# A nanobody against an actinomycete SH3 domain-containing protein

The target, an SH3 domain-containing protein from Actinomycetes (possibly just one domain of it): MSIRVLHDHDIPSRRAIRVRPGECVRVGERSPEWPAFVFVVTTNGEGWVPERHLDASRPEAIVCDDYDTQELPVGTGDLVEVLRSDDPSAWSWCRDRDGREGWVPHSALT

The starting binder, a 114-residue nanobody: QVQLVESGGGLVQAGGSLRLSCAASGSIAAYWRIGWYRQAPGKQRELVAAIFRDGGTIYADSVKGRFTLSRDNAKNTVYLQMNSLKPEDTAVYYCNVFGKGEYWGQGTQVTVSS

The two are predicted to dock like this:
Amino acid sequence: MSIRVLHDHDIPSRRAIRVRPGECVRVGERSPEWPAFVFVVTTNGEGWVPERHLDASRPEAIVCDDYDTQELPVGTGDLVEVLRSDDPSAWSWCRDRDGREGWVPHSALT
Amino acid sequence: QVQLVESGGGLVQAGGSLRLSCAASGSIAAYWRIGWYRQAPGKQRELVAAIFRDGGTIYADSVKGRFTLSRDNAKNTVYLQMNSLKPEDTAVYYCNVFGKGEYWGQGTQVTVSS
């Protein structure tokens, strides 16, 4: 499903990471802006991961479900293809016209 | 709000050592995570080492065993001891704190010649 972007979304300068089931990650604070997300630190980097992808262990958790933190930079008026939507996090995995993929917040799409 | 100033960078031959310092303008004890990042030309900024409020540490695989992170909360300073330096360690090194906000230093250049 293709949709026009309503608001710009700039991405963080931090390198994206991917966490896979079985990995042990250090868990930090919950995002005040995005309540579904907690900050994680791994030996490969760090980023925001939906808490439901982690078990309840703290200060370190085991990853239960795969997650890629890659975000897609988009500008108002861009056309993107929504490949899957994740309502609990309020983000959708999208593809731009150059074939790049990543998360876009629903606030930028609706 | 805190300001961070890195120092200790420079030119060093492969196999040498450097000690980086990050001086904070205020208390660093309250921050959940304090870390060092680096960015080589044409590359994205990557995590090098982090120390947490409870004293735990994480190191990138590429530096493990060679770099040691420590902090002195009384001086509001974080250190990165870099031993056995390689040309691949050449980058601008940034100090970063994360907790009630995220703050970055201006960076210090480390150049390792072969």

The site spans several target strands and nearby loops. Target Phe39, Val41 and Trp48 offer hydrophobic surface, alongside charged Arg14, Arg15, Arg26, Glu29 and Glu46. The starting binder packs against the site with Trp32 in CDR1, Phe52 and Ile58 in CDR2, and Phe98 in CDR3. Its Arg33, Asp54 and Glu102 form salt bridges with target Glu46, Arg26 and Arg14, respectively, and framework residues add further contacts.

All structures and binding outcomes here are computed predictions, not laboratory measurements. Numbering is sequential along each chain and follows no antibody scheme. Each candidate edits the binder and is compared with the baseline, the best design so far.

## CDR1, CDR2 and the charged contacts

What is the verdict on p.Trp32Tyr + p.Phe52Asn?

Prediction: Highly detrimental. In the baseline, binder Trp32 lies across target Val27, Gly28, Glu29, Phe39 and Val41, while binder Phe52 rests on target Arg26 and Val41. The candidate has no reliable modelled position on the target. Shrinking one ring and replacing the other with a polar amide probably removes too much packing surface.

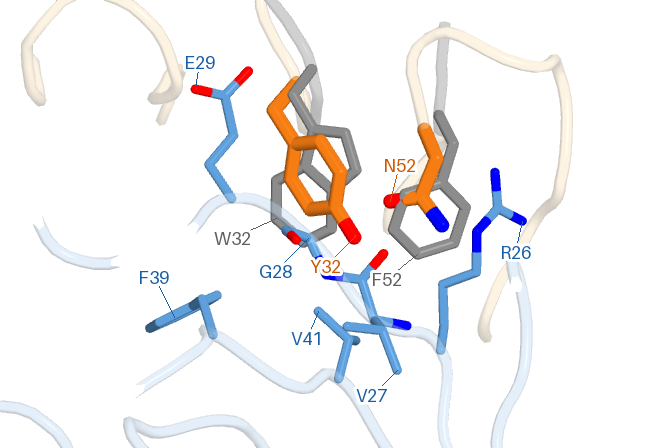
Edits p.Trp32Tyr + p.Phe52Asn overlaid on the baseline pose, with old side chains gray, new ones orange, and target residues, including Arg26, Phe39 and Val41, blue. Dashes in these pictures mark polar contacts in a single prediction; the text counts only contacts that most of the models share.

Does p.Asp54Glu + p.Glu102Gly push affinity up or down?

Prediction: Down, sharply. The baseline's Asp54 and Glu102 pair with target Arg26 and Arg14. Lengthening the first acid and removing the second may disturb both salt bridges, although the resulting complex is too uncertain to show this.

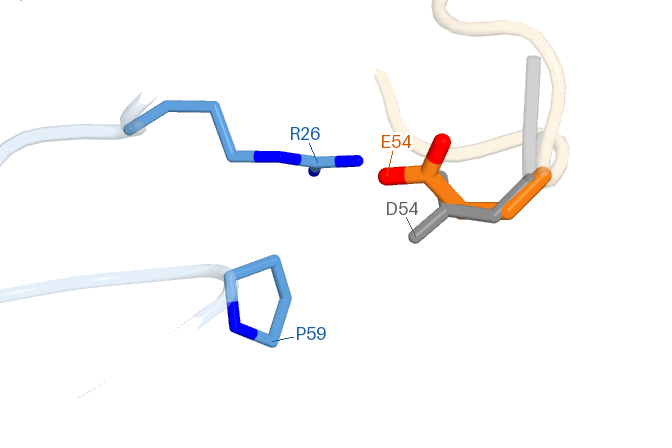
Edit p.Asp54Glu overlaid on the baseline pose, beside target Arg26 and Pro59.

Where does p.Arg33Leu + p.Ile58Pro land relative to the baseline?

Prediction: Far below it. Binder Arg33 normally pairs with target Glu46, and binder Ile58 sits against target Val41 and Thr43. No dependable binding arrangement emerges after the edits. Leucine cannot make the salt bridge, and proline may distort the CDR2 backbone, so either could be responsible.

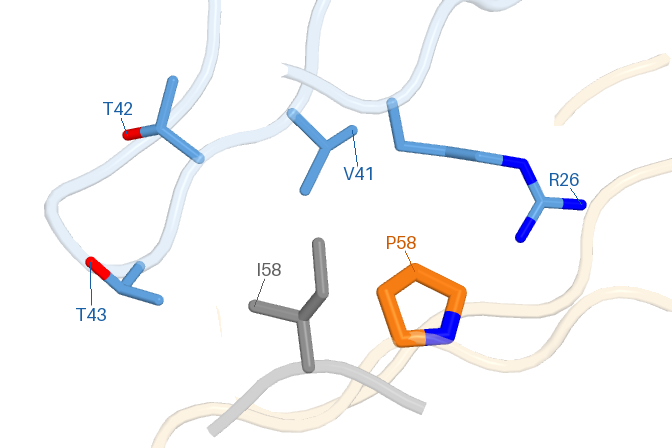
Edit p.Ile58Pro with target Arg26, Val41, Thr42 and Thr43.

How is binding affected by p.Trp32Thr + p.Tyr59Asn?

Prediction: Very negatively. Threonine is much too small to cover the target surface under binder Trp32, whereas binder Tyr59 only grazes target Thr43. The lost tryptophan is therefore the likelier cause, but the edits come together and the candidate cannot be placed with confidence.

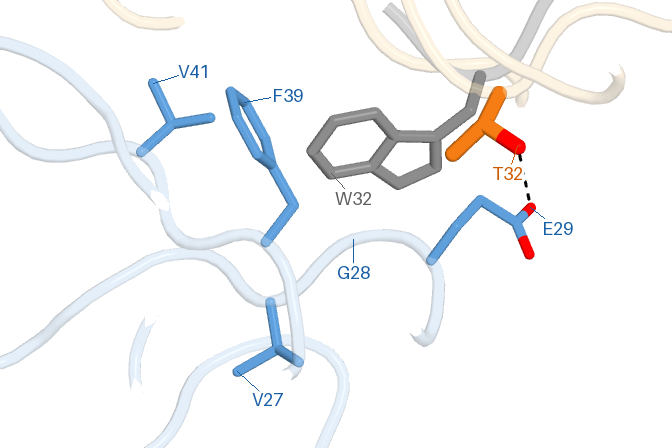
Edit p.Trp32Thr with target Val27, Gly28, Glu29, Phe39 and Val41.

Is the p.Asp54Trp + p.Tyr59His candidate a stronger binder?

Prediction: No, a much weaker one. A bulky neutral ring replaces the binder acid that pairs with target Arg26, while histidine alters a marginal contact with target Thr43. The new interface is unresolved, but losing the charge pair is a plausible cost.

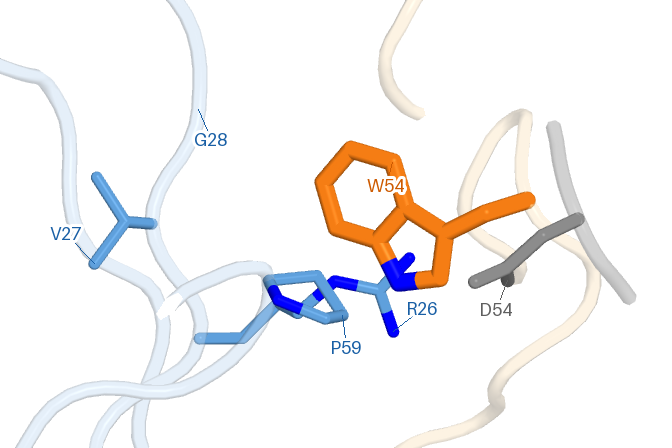
Edit p.Asp54Trp overlaid on the baseline pose, near target Arg26, Val27, Gly28 and Pro59.

Will the target be bound less tightly after p.Ala30Lys + p.Arg33Lys?

Prediction: No, far more tightly. Binder Arg33 pairs with target Glu46 but also lies near the positive charge of target Arg14. Lys33 keeps the salt bridge, avoids that close approach and packs against target Val41. Binder Trp32, Ile58 and Phe98 also gain contact with target Arg26, Thr42 and Glu29, respectively.

The slimmer lysine may let the surfaces settle together. Binder position 30 makes no lasting contact before or after, though an indirect contribution remains possible. Both edits enter the baseline.

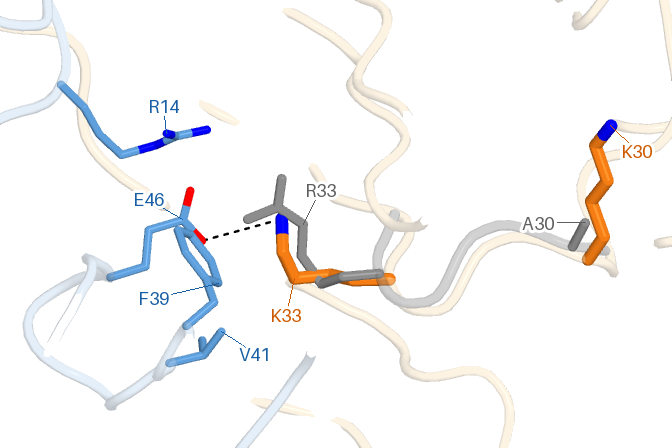
Edits p.Ala30Lys + p.Arg33Lys with target Arg14, Phe39, Val41 and Glu46.

## The CDRs along the target's strands

What is the verdict on p.Asp54Tyr + p.Phe98Gly?

Prediction: Strongly detrimental. Binder Phe98 nestles against target Glu29, Phe39 and Trp48, and glycine leaves no side chain to fill that space. Tyrosine at binder position 54 also gives up the charge facing target Arg26. Either loss could explain why no convincing complex forms in the model.

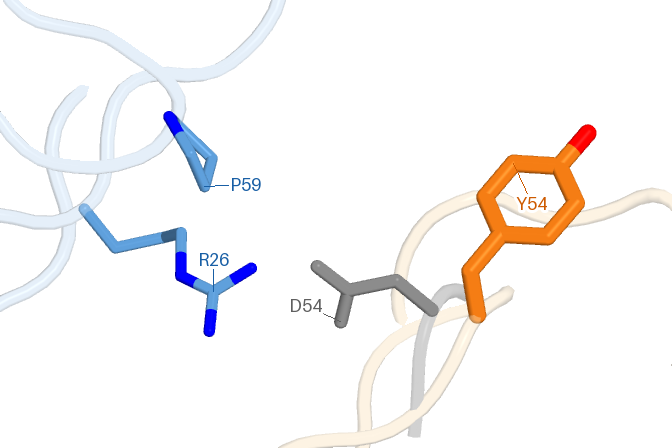
Edit p.Asp54Tyr overlaid on the baseline pose, beside target Arg26 and Pro59.

Would you expect p.Phe52Arg + p.Asp54Leu to move affinity up or down?

Prediction: A long way down. Binder Phe52 and Asp54 both engage target Arg26, one by packing and the other by charge. The edits remove the acid and introduce a positive side chain near that arginine. Repulsion is a reasonable inference, though the candidate's placement is uncertain.

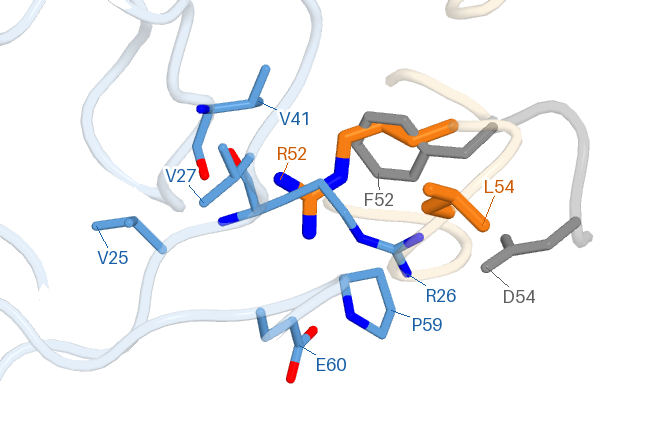
Edits p.Phe52Arg + p.Asp54Leu overlaid on the baseline pose, with target residues including Arg26, Val41 and Glu60.

Where does p.Tyr59Gln + p.Phe98Val stand against the baseline?

Prediction: Far below it. Binder Tyr59 has little contact to lose at target Thr43. Valine at binder position 98 remains hydrophobic, but probably lacks the reach and flat face that phenylalanine presents to target Phe39 and Trp48. There is no trustworthy pose from which to read new contacts.

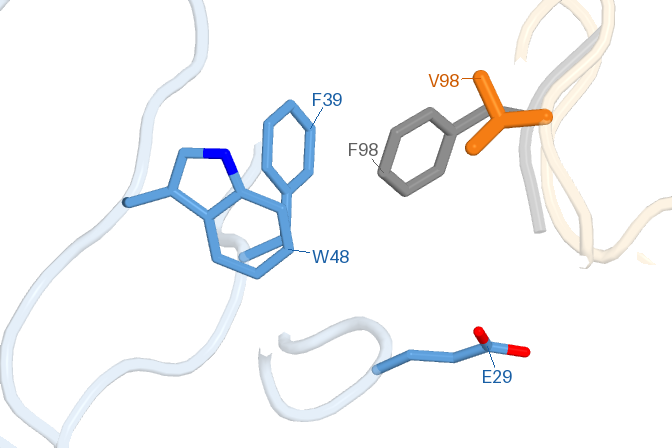
Edit p.Phe98Val with target Glu29, Phe39 and Trp48.

How does p.Lys33Arg + p.Lys100Ser affect binding?

Prediction: Very negatively. Binder Arg33 keeps the bridge to target Glu46 but again approaches target Arg14, and the lysine's packing against target Val41 disappears. Binder Lys100 has a backbone hydrogen bond to target Glu29, which Ser100 merely brushes. Binder Trp32 also loses target Arg26 and Val27, and binder Phe98 loses target Glu29, suggesting a looser overall fit.

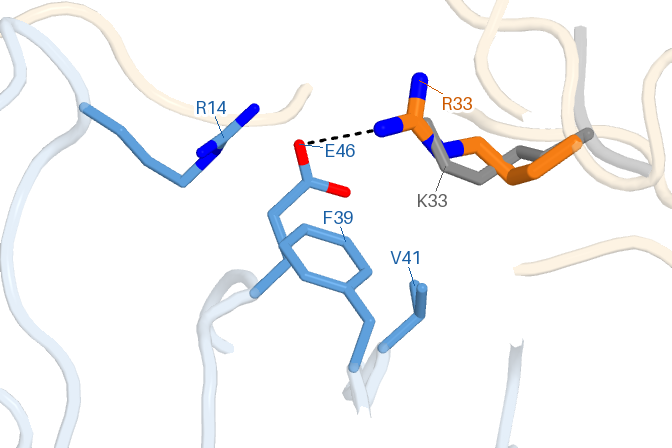
Edit p.Lys33Arg with target Arg14, Phe39, Val41 and Glu46.

Does p.Phe98Met + p.Lys100Ser make a stronger binder?

Prediction: No, a weaker one. Binder Met98 still reaches target Phe39 and Trp48, but neither edited position keeps its contact with target Glu29. Binder Trp32 picks up that glutamate while losing target Arg26, Val27 and Val41. Long, flexible methionine seems a partial substitute for the ring, although its effect cannot be separated from the serine's.

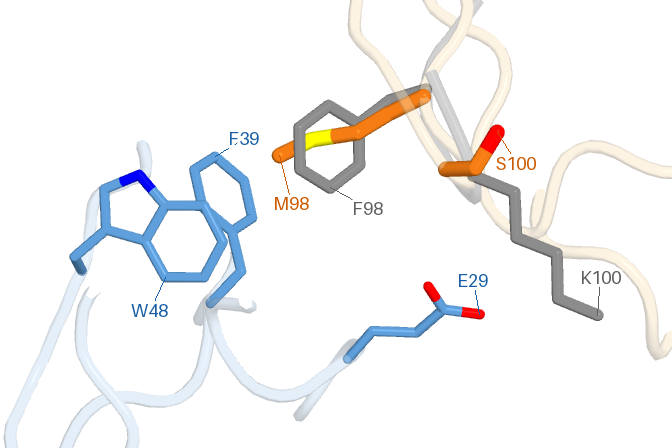
Edits p.Phe98Met + p.Lys100Ser with target Glu29, Phe39 and Trp48.

Is the target held less tightly after p.Asp54Gly + p.Phe98Ile?

Prediction: Yes, much less tightly. Glycine cannot replace binder Asp54 as a partner for target Arg26, and branched isoleucine may fit target Phe39 and Trp48 less well than a flat ring does. The model settles on no reliable arrangement.

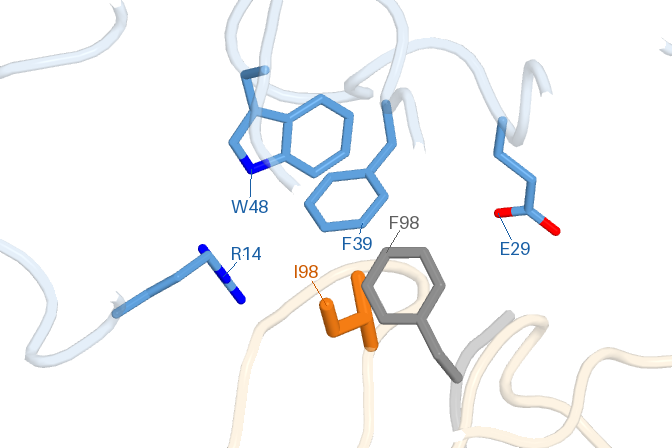
Edit p.Phe98Ile with target Arg14, Glu29, Phe39 and Trp48.

What is the verdict on p.Lys33Arg + p.Gly101Lys?

Prediction: Detrimental. Binder position 101 makes no persistent contact with either residue in place. Binder Arg33 again retains target Glu46, loses target Val41 and nears target Arg14. Binder Trp32 trades target Arg26 and Val27 for Glu29, which binder Phe98 loses. Similar losses in both reversions point to lysine as the better fit at position 33, though neither tests it alone.

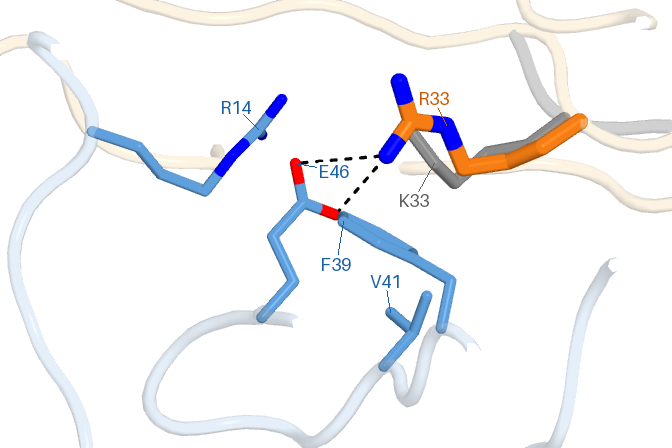
Edit p.Lys33Arg amid target Arg14, Phe39, Val41 and Glu46.

Does p.Asp54Glu + p.Gly99Leu send affinity up or down?

Prediction: Down. Binder Glu54 keeps the negative charge yet only skims target Arg26, suggesting that the salt bridge depends on aspartate's shorter length. Binder Leu99 packs against target Glu29, which Gly99 hardly reaches, but binder Phe98 loses its own contact there. A new backbone hydrogen bond from binder Gly55 to target Arg26 apparently does not make up the difference.

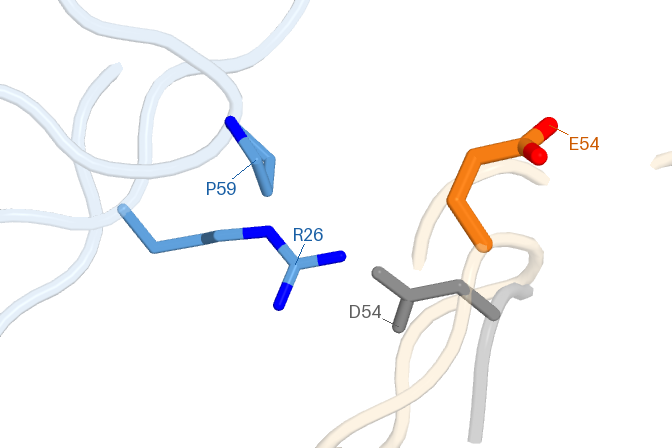
Edit p.Asp54Glu with target Arg26 and Pro59.

Where does p.Ile58Ser + p.Phe98Leu land relative to the baseline?

Prediction: Far below it. Binder Ile58 lies along target Val41, Thr42 and Thr43, a surface that small, polar serine would struggle to cover. Leucine at binder position 98 removes the ring facing target Phe39 and Trp48. Both patches may suffer, but the complex is too uncertain to tell.

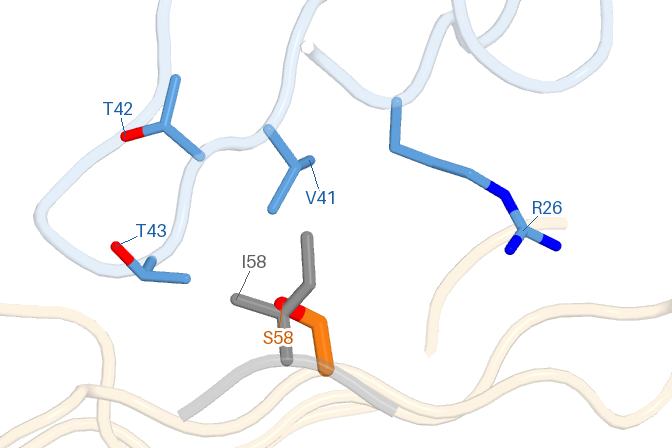
Edit p.Ile58Ser with target Arg26, Val41, Thr42 and Thr43.

How is binding affected by p.Ile58Ala + p.Gly99Tyr?

Prediction: Very negatively. Alanine trims the binder side chain that covers target Val41 through Thr43. Tyrosine adds bulk where binder Gly99 just meets target Glu29, and might crowd or reshape CDR3. Without a credible pose, both explanations remain tentative.

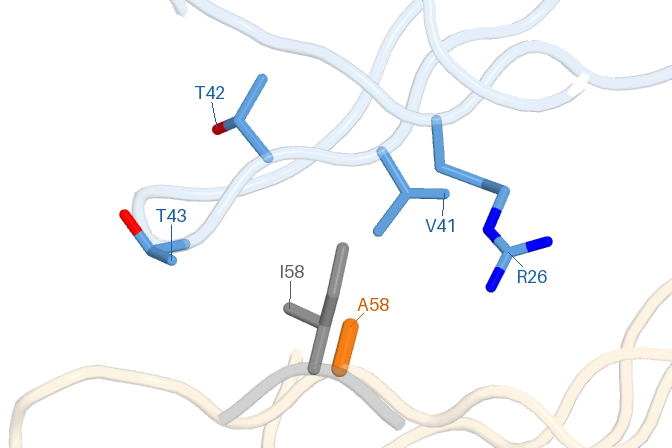
Edit p.Ile58Ala with target Arg26, Val41, Thr42 and Thr43.

## Around the target's Arg14 and Thr43 loops

Is the p.Lys100Asn + p.Glu102Asp candidate a stronger binder?

Prediction: Yes, stronger. Binder Asn100 preserves the backbone hydrogen bond to target Glu29, and binder Asp102 preserves the salt bridge with target Arg14. In the binder's framework, Gln44 gains a hydrogen bond to the backbone of target Pro12 and packing against target Arg14.

The shorter acid may draw that loop closer, though neither edit is isolated. The predicted gain comes despite binder Trp32 losing target Phe39 and binder Lys33 now lying near target Arg14, so that like-charge approach is not decisive by itself. Both edits join the baseline.

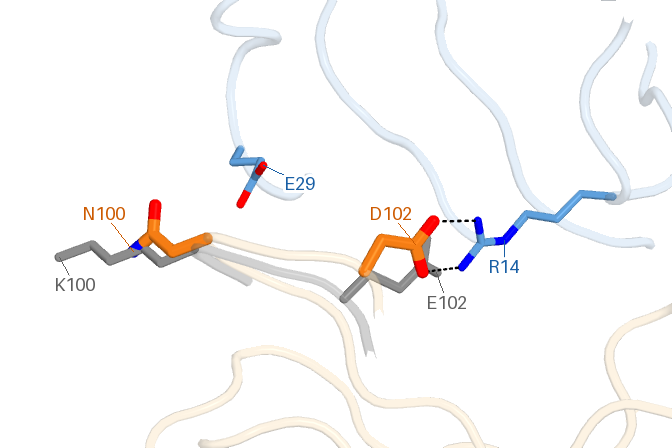
Edits p.Lys100Asn + p.Glu102Asp with target Arg14 and Glu29.

Will the target be bound less tightly after p.Gly56Val + p.Tyr59Gln?

Prediction: No, more tightly. Binder positions 56 and 59 only graze target Arg26 and Thr43, before and after, so their own contacts do not explain the result. Binder Asp61, however, gains hydrogen bonds with target Thr43, including a link between backbones. The edits may help this stretch of framework settle against the target, and both are carried forward.

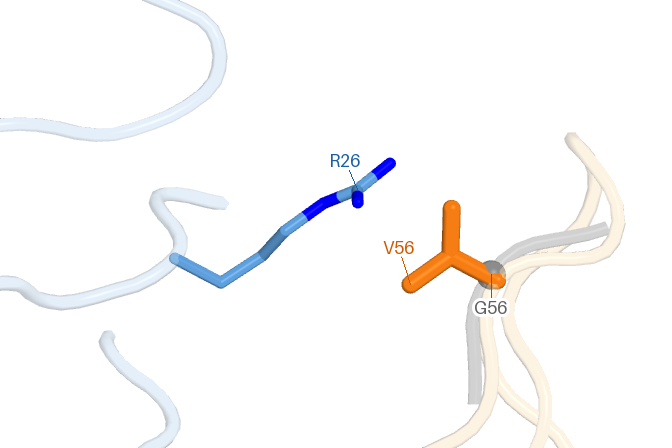
Edit p.Gly56Val beside target Arg26.

What is the verdict on p.Gly99Tyr + p.Asp102Trp?

Prediction: Highly detrimental. Tryptophan removes the binder charge that pairs with target Arg14, and tyrosine puts a large ring where glycine lightly touches target Glu29. The candidate has no dependable pose, plausibly because of the lost salt bridge, crowding in CDR3, or both.

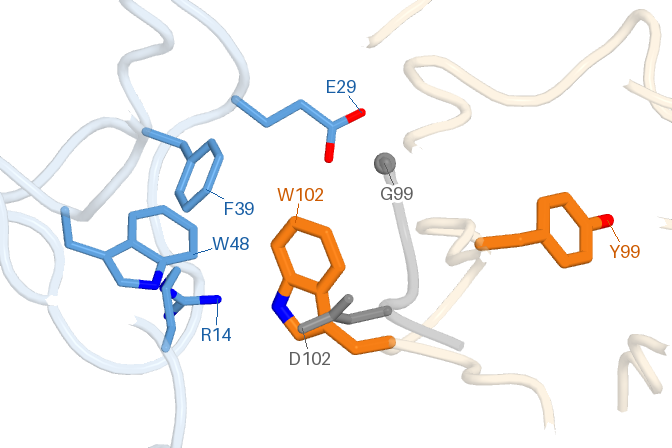
Edits p.Gly99Tyr + p.Asp102Trp with target Arg14, Glu29, Phe39 and Trp48.

## The whole interface

The best design overall carries p.Ala30Lys + p.Arg33Lys + p.Gly56Val + p.Tyr59Gln + p.Lys100Asn + p.Glu102Asp. It is predicted to bind far better than the starting nanobody, and its interface is modelled with confidence.

Its sequence: QVQLVESGGGLVQAGGSLRLSCAASGSIAKYWKIGWYRQAPGKQRELVAAIFRDGVTIQADSVKGRFTLSRDNAKNTVYLQMNSLKPEDTAVYYCNVFGNGDYWGQGTQVTVSS

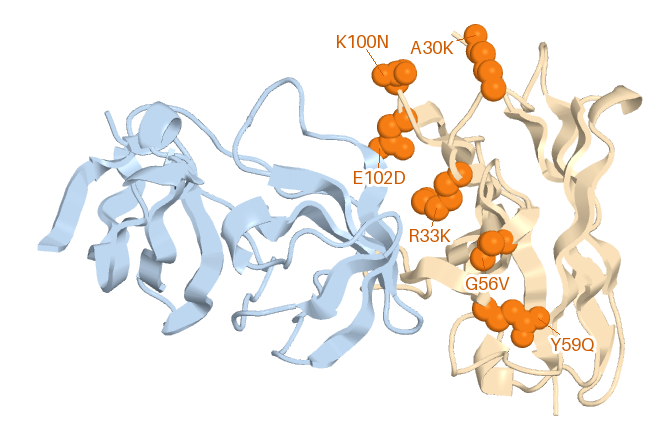
The final complex, with the target pale blue, the binder pale orange and side chains that differ from the start shown as orange spheres.

The predictions favor large hydrophobic side chains against the target's strands. Binder Trp32 and Phe52 cover the region around target Arg26 and Val41, binder Ile58 follows target Val41 through Thr43, and binder Phe98 meets target Phe39 and Trp48.

They also favor charge partners of a particular shape: binder Lys33 over arginine for target Glu46, binder Asp54 for target Arg26, and an acid at binder position 102, aspartate in the best design, for target Arg14. Binder Asn100 keeps a backbone hydrogen bond to target Glu29. The framework takes part too, with binder Tyr37 bonding to target Glu46, binder Asp61 to target Thr43, and binder Gln44, Arg45, Glu46 and Trp104 engaging the target loop from Pro12 to Arg15.

Because all edits come in pairs, these preferences are inferences. The predictions argue against shrinking the hydrophobic anchors, removing the acids that face target arginines, or adding bulk at binder Gly99. They favor conservative edits that preserve salt bridges, and leave room for variation at binder positions with little direct contact, such as 30, 56 and 59.